The target is a YolD-like family protein from Bacillus.

Target sequence: MKFILPEHNEALRQLHLAKKIERLVLSPEQLEEFEYTIATAMSEDLALNFDLFDNRFVREITGKVGYVDHLRKEFKVKDDRGDTNFIRFADILNVKTP

Starting nanobody, numbered sequentially along the chain: EVQLQASGGGLVQAGGSLRLSCAASRSVIILYDFGWYRQAPGKQRELVASIDSGGSTNYPDSVKGRFAISRDNAENTVYLQMNSLKPEDTAVYYCNTPNLGGREFWGQGTQVTVSS

Predicted complex (target, then binder):
Amino acid sequence: MKFILPEHNEALRQLHLAKKIERLVLSPEQLEEFEYTIATAMSEDLALNFDLFDNRFVREITGKVGYVDHLRKEFKVKDDRGDTNFIRFADILNVKTP
Amino acid sequence: EVQLQASGGGLVQAGGSLRLSCAASRSVIILYDFGWYRQAPGKQRELVASIDSGGSTNYPDSVKGRFAISRDNAENTVYLQMNSLKPEDTAVYYCNTPNLGGREFWGQGTQVTVSS
Repeated sequence: MKFILPEHNEALRQLHLAKKIERLVLSPEQLEEFEYTIATAMSEDLALNFDLFDNRFVREITGKVGYVDHLRKEFKVKDDRGDTNFIRFADILNVKTP
Repeated sequence: EVQLQASGGGLVQAGGSLRLSCAASRSVIILYDFGWYRQAPGKQRELVASIDSGGSTNYPDSVKGRFAISRDNAENTVYLQMNSLKPEDTAVYYCNTPNLGGREFWGQGTQVTVSS
């Protein structure tokens, strides 16, 4: 239960500094927890904070999920500045309430 | 895991109405698209209604104007309102949803029998 563990941050820094490695694969349990978190936020019209894999870096987006596109496998998220972001399911490293 | 529970089937005379329900075991249906399917004996399962996460619906011509799919995210339930029922609507009705991980979730079937 360590969502912000030092070893997680260190692993991302090693990706930046040392070599290319493949995207982290979420466990079934993590995916189910993210689904619950996202569904709850959408039902209550709440914003979410996403940590995303972006080509060796972690990128953060905070916003509200407005649409789930199962064909493209992405969320349409409107961020705090009103901009639309398309977040691929496979890029999600973490999601939480702000 | 999401489990689906279909209900509301029964015996009804032609011209009658029924409402089917598909209840999910977890409060996650807002993430999903849903479809209602039916299968008569000896026939292939066919789609009769679909609704996406944004509320957009689609129907084949055989039921358009008679069937209406809806969702109630607060009750975690999807409905199929069936009006002007005909004997050819007799079938076992199923609900289905994909999950975000690509798995499909099927509801248990509920029998609808329309007598002439």

Every structure and every verdict on binding described here came from a computer prediction, and none was measured in the laboratory.

The first mutant carried L31Y + L100K. Leu31, in CDR1, lay against the target's Glu35, Ile38 and Ala39, and its backbone hydrogen-bonded to His70. Leu100, in CDR3, rested on Glu35, Phe75 and Phe89, with a backbone hydrogen bond to Glu35. The mutant ranked far worse, so the starting design remained the incumbent. No trustworthy pose came out, so the new contacts are unknown. One likely factor is that lysine brought a charge to a greasy spot beside two phenylalanines.

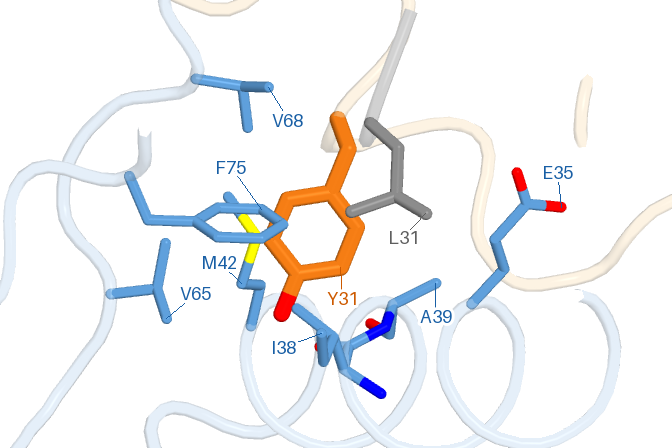
Close-up of L31Y laid onto the earlier design's pose, with the old side chain gray, the new one orange and target residues, including Glu35, Ile38 and Ala39, blue. The close-ups each come from a single predicted structure, whose polar contacts are dashed; the text counts only contacts that most of the models share.

Next came L31W + D33T, both in CDR1. Leu31 had the contacts just described, while Asp33 only grazed the target's His70. The pair was predicted to be severely damaging, and the incumbent stayed. The model could not place the new side chains reliably. Tryptophan is much bulkier than leucine and may not have fitted, though the loss of Asp33's charge could also have contributed.

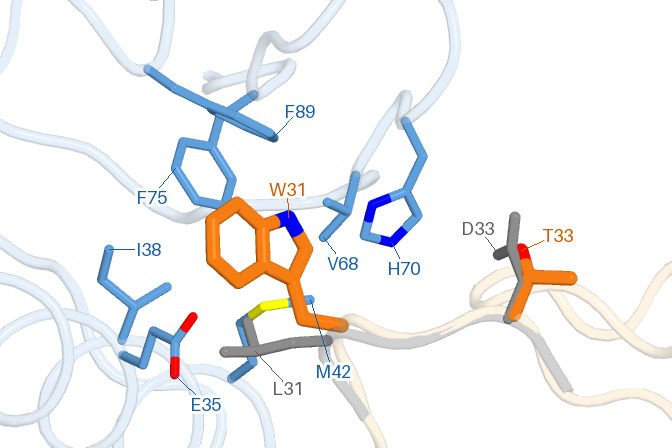
Close-up of L31W + D33T laid onto the earlier design's pose, with target residues including Glu35, Ile38 and His70.

The third mutant combined I30V + L100G. Ile30, in CDR1, sat against the target's Ala39 and Met42; Leu100 covered Glu35, Phe75 and Phe89. This mutant underperformed the incumbent in silico, plainly though not drastically, and was dropped. Its pose was too uncertain to read. Both edits trimmed hydrophobic surface, and glycine has no side chain at all to set against the phenylalanines, which probably hurt.

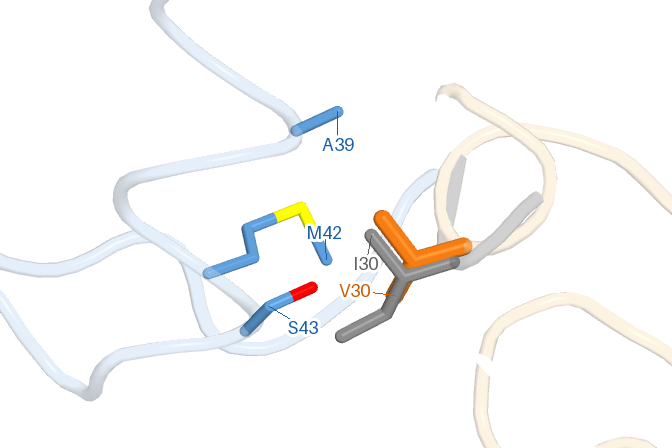
Close-up of I30V, with the target's Ala39, Met42 and Ser43.

Y32W + L100V followed. Tyr32, in CDR1, hydrogen-bonded through its side chain to the target's Glu35, and Leu100 held its usual place on Glu35, Phe75 and Phe89. A large loss was predicted, leaving the incumbent in place. No dependable contacts can be given for either new residue. Tryptophan lacks tyrosine's hydroxyl, and valine is smaller than leucine; either change might explain the drop.

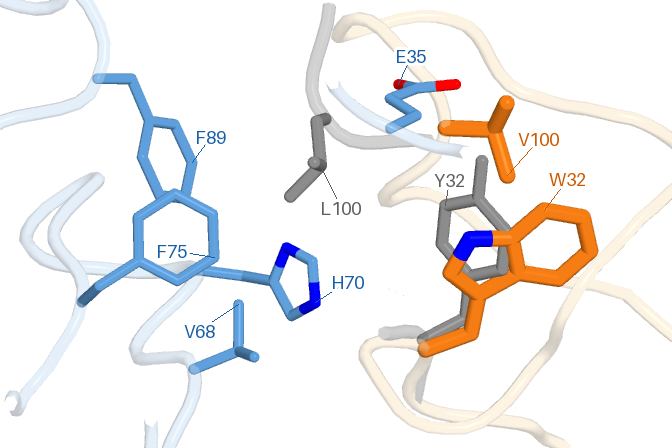
Close-up of Y32W + L100V laid onto the earlier design's pose, with target residues including Glu35, Phe75 and Phe89.

In I30S + S53I, a greasy residue became polar and a polar one greasy. Ile30 touched the target's Ala39 and Met42. Ser53, in CDR2, lay against Val68 and used its side chain to hydrogen-bond to that residue's backbone. The swap was expected to reduce affinity sharply, so it was not kept. Although the pose was unreliable, isoleucine certainly cannot make a side-chain hydrogen bond like serine's, which is a plausible part of the cost.

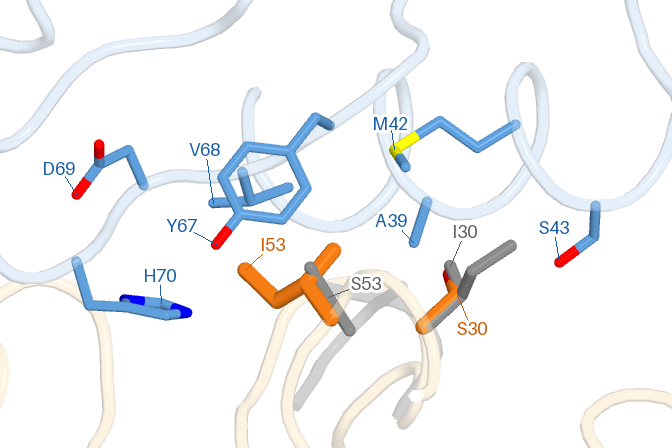
Close-up of I30S + S53I laid onto the earlier design's pose, with target residues including Ala39, Met42 and Val68.

Y32K + S53K placed two lysines at the interface, replacing Tyr32, which hydrogen-bonded to the target's Glu35, and Ser53, which was bonded to the backbone of Val68. The mutant ranked far worse and was set aside. Lysine's positive charge might have been expected to suit Glu35, but no confident placement showed such a pairing. Perhaps two long, charged side chains were simply a poor replacement for an aromatic residue and a small one.

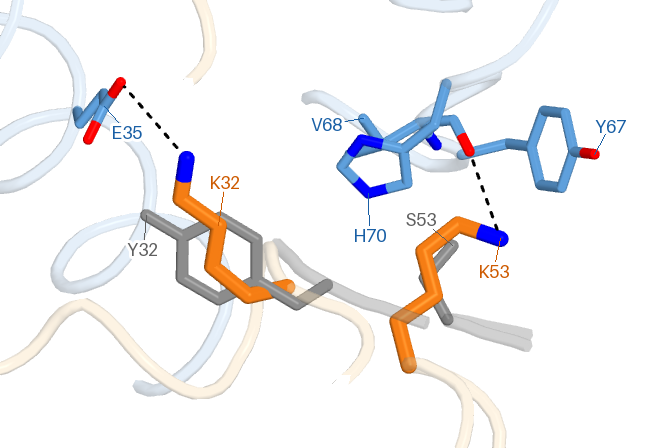
Close-up of Y32K + S53K, with the target's Glu35, Tyr67, Val68 and His70.

L31F + G101F added two aromatic rings. Leu31 was still lodged against Glu35, Ile38 and Ala39; Gly101, in CDR3, made only slight contact with the target's own Leu31. In silico the mutant fell far short of the incumbent, which was retained. Where the rings would have settled is unclear. Their extra bulk is a reasonable suspect, but the two positions cannot be separated.

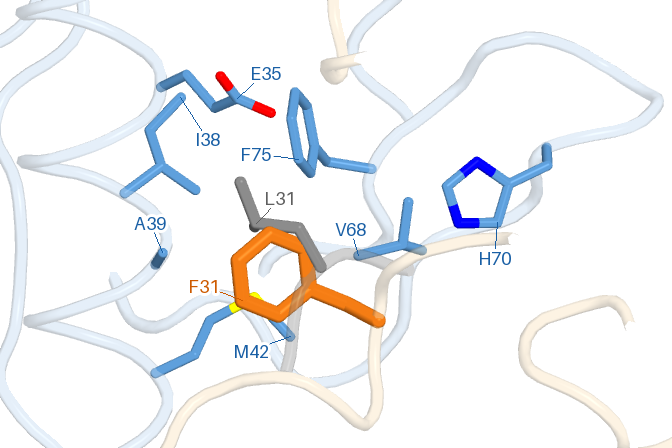
Close-up of L31F, with target residues including Glu35, Ile38, Ala39 and His70.

V28R + I30R changed two neighboring CDR1 positions. Val28 touched the target's Ala39, and Ile30 touched Ala39 and Met42. The mutant ranked far better, a large predicted gain, and both arginines were carried into the new incumbent. Arg28 now contacted Ser43 and hydrogen-bonded to it, while Arg30 lay on Met42 and hydrogen-bonded to its backbone. Arginine's long, polar side chain probably made these bonds possible where the hydrophobic residues could not. There was a blemish: the binder's Glu1 now sat near the like-charged Glu32 of the target.

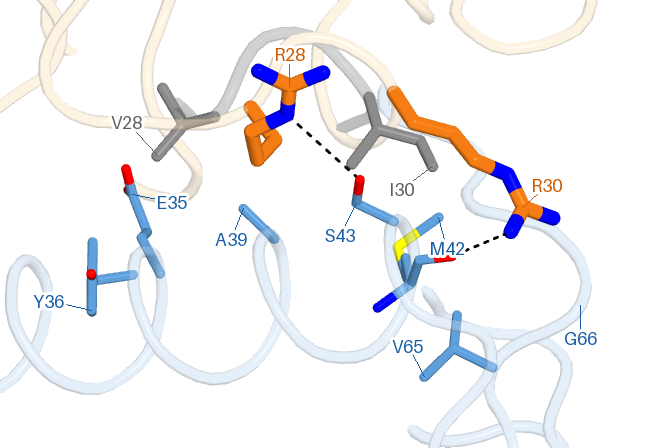
Close-up of V28R + I30R, with target residues including Ala39, Met42 and Ser43.

On this new background, D33H + S53W was tried. Asp33 now rested against the target's His70, and Ser53 kept its side-chain hydrogen bond to the backbone of Val68. The edits were predicted to be highly damaging, and the incumbent stood. No clear pose emerged. Tryptophan is far larger than serine, and histidine gives up aspartate's negative charge beside His70; both are possible causes.

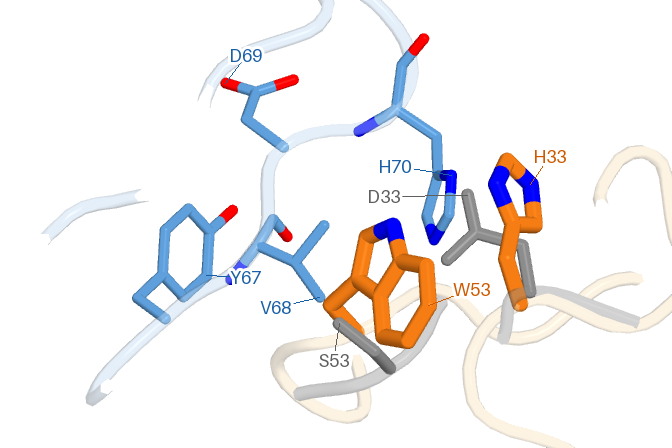
Close-up of D33H + S53W laid onto the earlier design's pose, with the target's Tyr67, Val68, Asp69 and His70.

S53R + G101S paired CDR2 with CDR3. Ser53 was bonded to the backbone of Val68, and Gly101 brushed the target's Leu31. Another large predicted loss followed, and neither edit was kept. The new contacts could not be resolved. Arginine can form hydrogen bonds, so the likelier difficulty is its size and charge in a place held by a small, neutral residue.

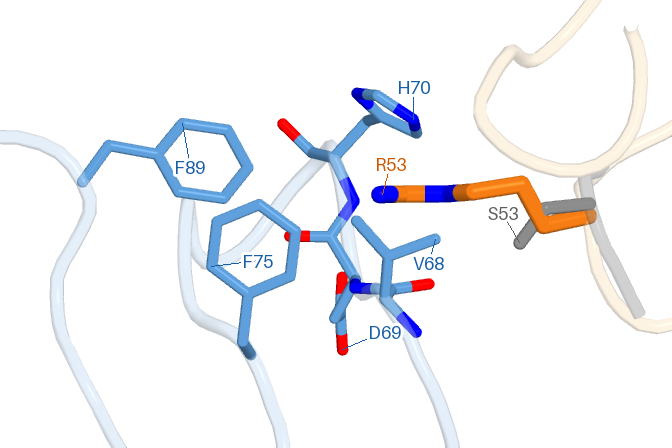
Close-up of S53R laid onto the earlier design's pose, with target residues including Val68, Asp69 and His70.

S27T + S53A made two small changes. Ser27, in CDR1, had only marginal contact with the target's Tyr36 and Ala39, while Ser53 hydrogen-bonded to the backbone of Val68. Small as they were, the edits were expected to weaken affinity greatly, and the incumbent was unchanged. The pose gave no reliable detail, but alanine has no hydroxyl and so cannot keep serine's hydrogen bond, a likely contributor.

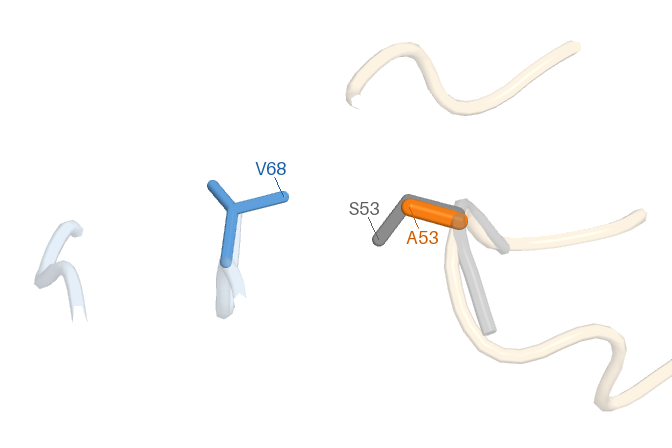
Close-up of S53A laid onto the earlier design's pose, with the target's Val68.

S27F + L31F put phenylalanine at two CDR1 positions. Ser27 had its marginal contacts with Tyr36 and Ala39; Leu31 now nestled among Glu35, Ala39, Met42, Val68 and Phe75, with its backbone still bonded to His70. The mutant ranked far worse and was discarded. Its contacts remain unknown. Here too, aromatic bulk may have been hard to accommodate, at either site or both.

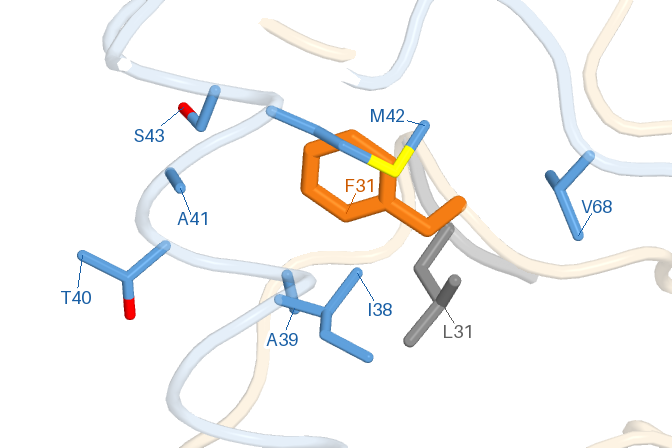
Close-up of L31F laid onto the earlier design's pose, with target residues including Ile38, Ala39, Met42 and Val68.

R28I + R30A replaced both arginines of the incumbent. Arg28 touched and hydrogen-bonded to the target's Ser43; Arg30 did the same with Met42, bonding to its backbone. Removing them brought a large predicted loss, so both arginines stayed. No firm pose was available, but neither isoleucine nor alanine can make side-chain hydrogen bonds, which probably accounts for some of the damage.

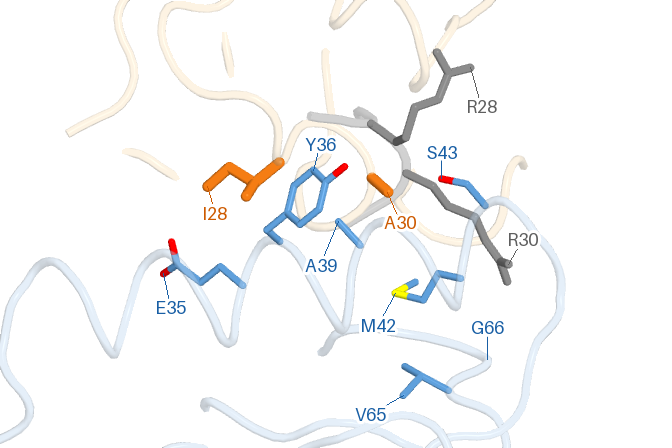
Close-up of R28I + R30A, with target residues including Ala39, Met42 and Ser43.

Y32N + L100I came next. Tyr32 both leaned on and hydrogen-bonded to the target's Glu35, while Leu100 covered Glu35, Phe75 and Phe89. The pair greatly underperformed the incumbent in silico and was rejected. The model offered no settled contacts. Asparagine is polar but smaller than tyrosine and not aromatic, so it may have filled the space poorly; isoleucine's different shape could also have mattered.

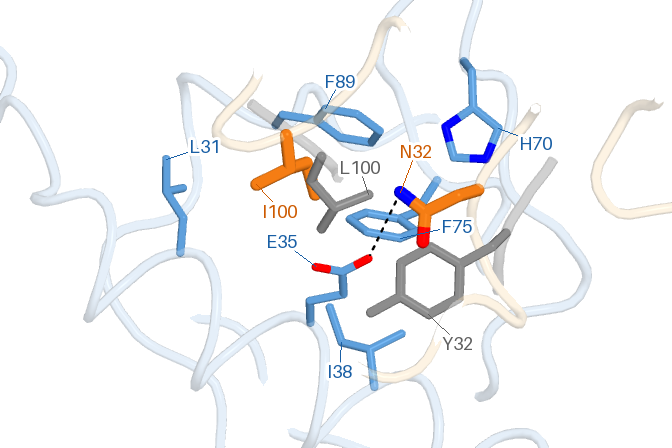
Close-up of Y32N + L100I, with target residues including Glu35, Phe75 and Phe89.

R26I + Y32R removed one CDR1 arginine and introduced another. Arg26 made only faint contact with the target's Tyr36, and Tyr32 held Glu35 by contact and hydrogen bond. The result was predicted to be severely damaging, and the incumbent remained. With no credible pose, any link between the new arginine and Glu35 is unproven. Opposite charge alone evidently did not rescue the pair, perhaps because tyrosine's aromatic ring was gone.

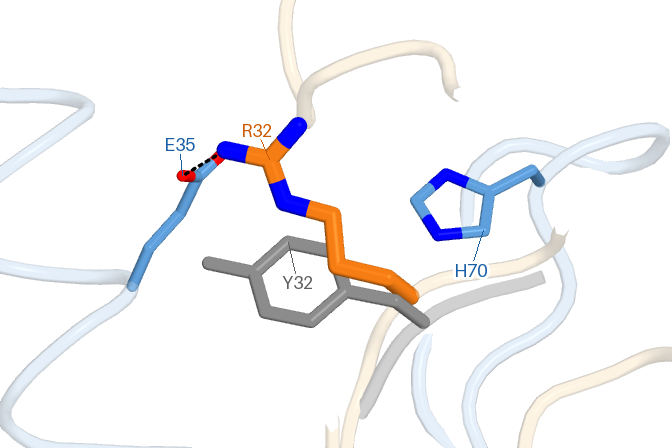
Close-up of Y32R, with the target's Glu35 and His70.

S53T + P98L joined a CDR2 edit to one in CDR3. Ser53 hydrogen-bonded to the backbone of Val68, and Pro98 had no steady contact with the target. The mutant outperformed the incumbent in silico, so both edits were carried forward. Thr53 kept the hydrogen bond, as its hydroxyl allows, and Leu98 still had no steady target contact. Arg28 gained contact with Ala39, but Arg30 lost its bond to the backbone of Met42. These contacts do not clearly explain the gain.

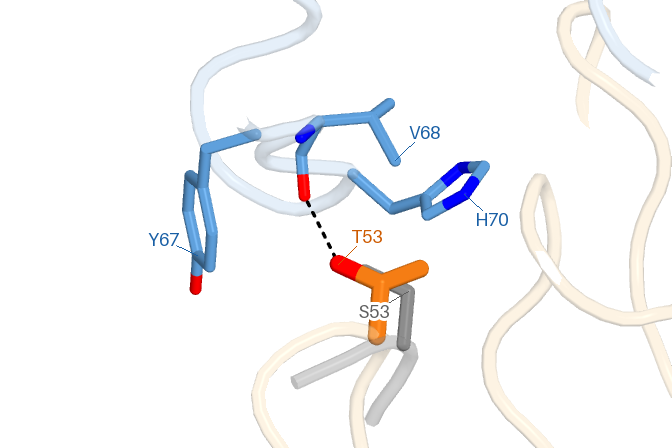
Close-up of S53T, with the target's Tyr67, Val68 and His70.

S27G + R30I altered CDR1 again, returning position 30 to its original residue. Ser27 just reached the target's Ala39, and Arg30 rested on Met42. This mutant ranked better and became the incumbent, with Arg28 still in place. Gly27 had no steady contact, while Ile30 lay against Ala39, Met42 and Ser43, a setting where a hydrophobic side chain plausibly suits Ala39 and Met42. Elsewhere, Arg26 formed a salt bridge with Glu32, and Glu1 was no longer close to that like charge.

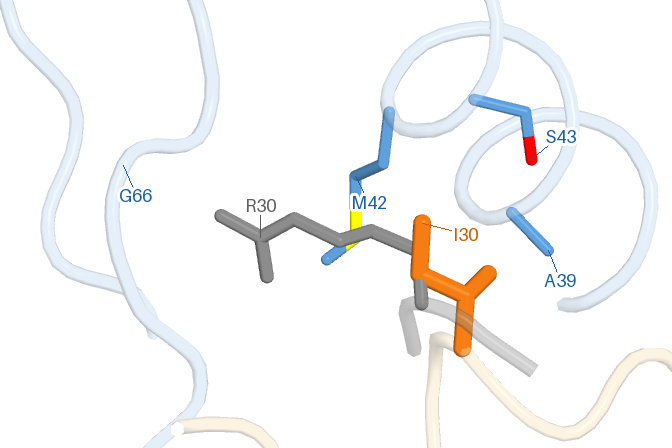
Close-up of R30I, with the target's Ala39, Met42, Ser43 and Gly66.

L31I + G101E was tested on that design. Leu31 touched Glu35, Ile38 and Phe75, with its backbone bonded to His70; Gly101 made slight contact with the target's Leu31. The edits were predicted to be tolerated, ranking about level with the incumbent, which was kept. Ile31 preserved those contacts and added Ala39 and Val68, while Glu101 settled against the target's Leu31. Isoleucine is aliphatic and similar in size to leucine, which may be why little changed.

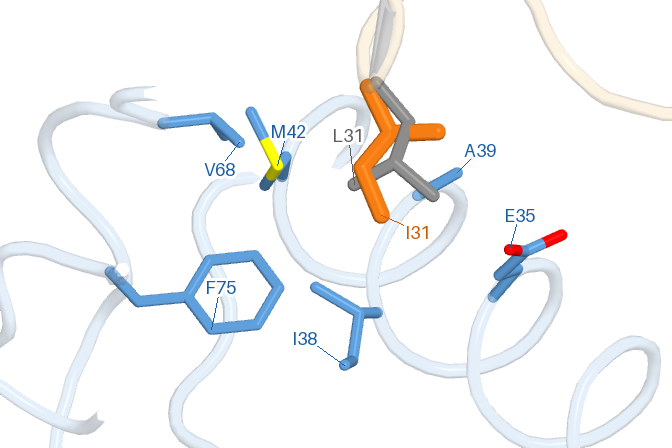
Close-up of L31I, with target residues including Glu35, Ile38, Ala39 and Phe75.

Y32E + D33S again touched CDR1. Tyr32 contacted and hydrogen-bonded to the target's Glu35, and Asp33 rested on His70. The mutant ranked far worse, and the incumbent was left as it was. No reliable pose was obtained, but a glutamate facing Glu35 would probably be repelled by its like charge.

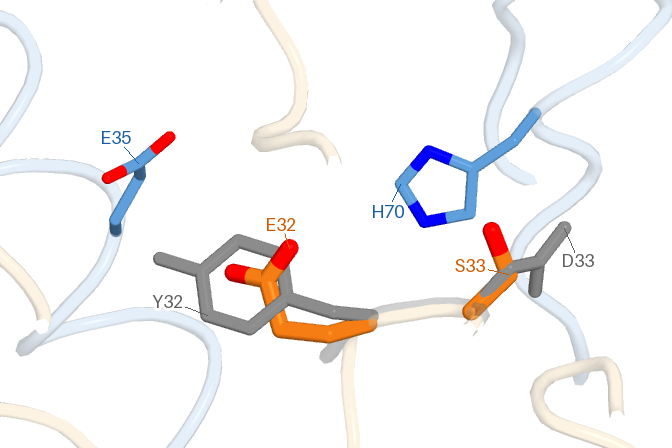
Close-up of Y32E + D33S laid onto the earlier design's pose, with the target's Glu35 and His70.

The best design overall was therefore the one that S27G + R30I produced. It differed from the start by S27G, V28R, S53T and P98L, and ranked far better than it.

Final design: EVQLQASGGGLVQAGGSLRLSCAASRGRIILYDFGWYRQAPGKQRELVASIDTGGSTNYPDSVKGRFAISRDNAENTVYLQMNSLKPEDTAVYYCNTLNLGGREFWGQGTQVTVSS

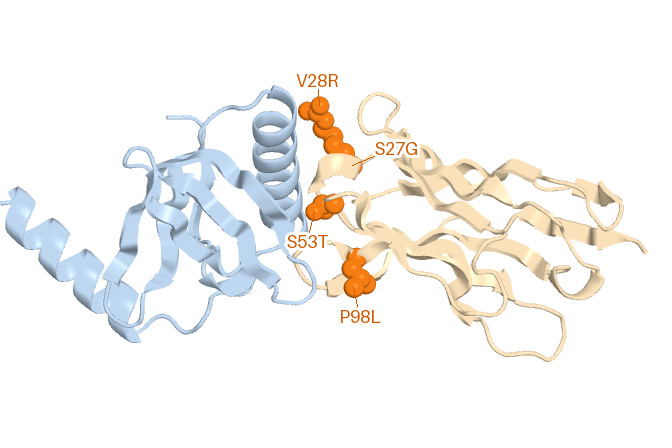
The whole final complex, with the target pale blue, the binder pale orange and the side chains that differ from the start shown as orange spheres.

What the predictions favor is a binder that grips this target mainly through CDR1, with support from CDR2 and CDR3. Nearly all the evidence comes from paired edits, so these lessons are tendencies rather than proofs.

At position 31, they favor a medium-sized aliphatic residue: leucine served throughout and isoleucine was tolerated, whereas every mutant with an aromatic there lost. At position 100, leucine beside Phe75 and Phe89 was never improved upon; lysine, glycine, valine and isoleucine all appeared in losing pairs. Tyrosine at position 32, holding Glu35, is also worth keeping, since tryptophan, asparagine, lysine, arginine and glutamate all came with losses.

Position 28 favors arginine, which in the final model hydrogen-bonded to Thr40 and Ser43. Position 30 is subtler: arginine arrived with a large gain, yet isoleucine later returned with a further one, so the best choice seems to depend on its neighbors. Valine, serine and alanine there all accompanied losses.

Position 53 favors a small side chain with a hydroxyl, serine or threonine, to bond to the backbone of Val68; alanine, isoleucine and the larger residues tried all fell in losing pairs. Aspartate at 33, beside His70, is best left alone, as is Arg26, which can pair with Glu32, though the evidence for Arg26 is a single paired trial. Glycine at 27 and leucine at 98 came with gains but touched nothing steadily, so their own value remains open.

Above all, the predictions advise against bulky aromatics at position 31, a negative charge facing Glu35, and the loss of the side-chain hydrogen bond at position 53.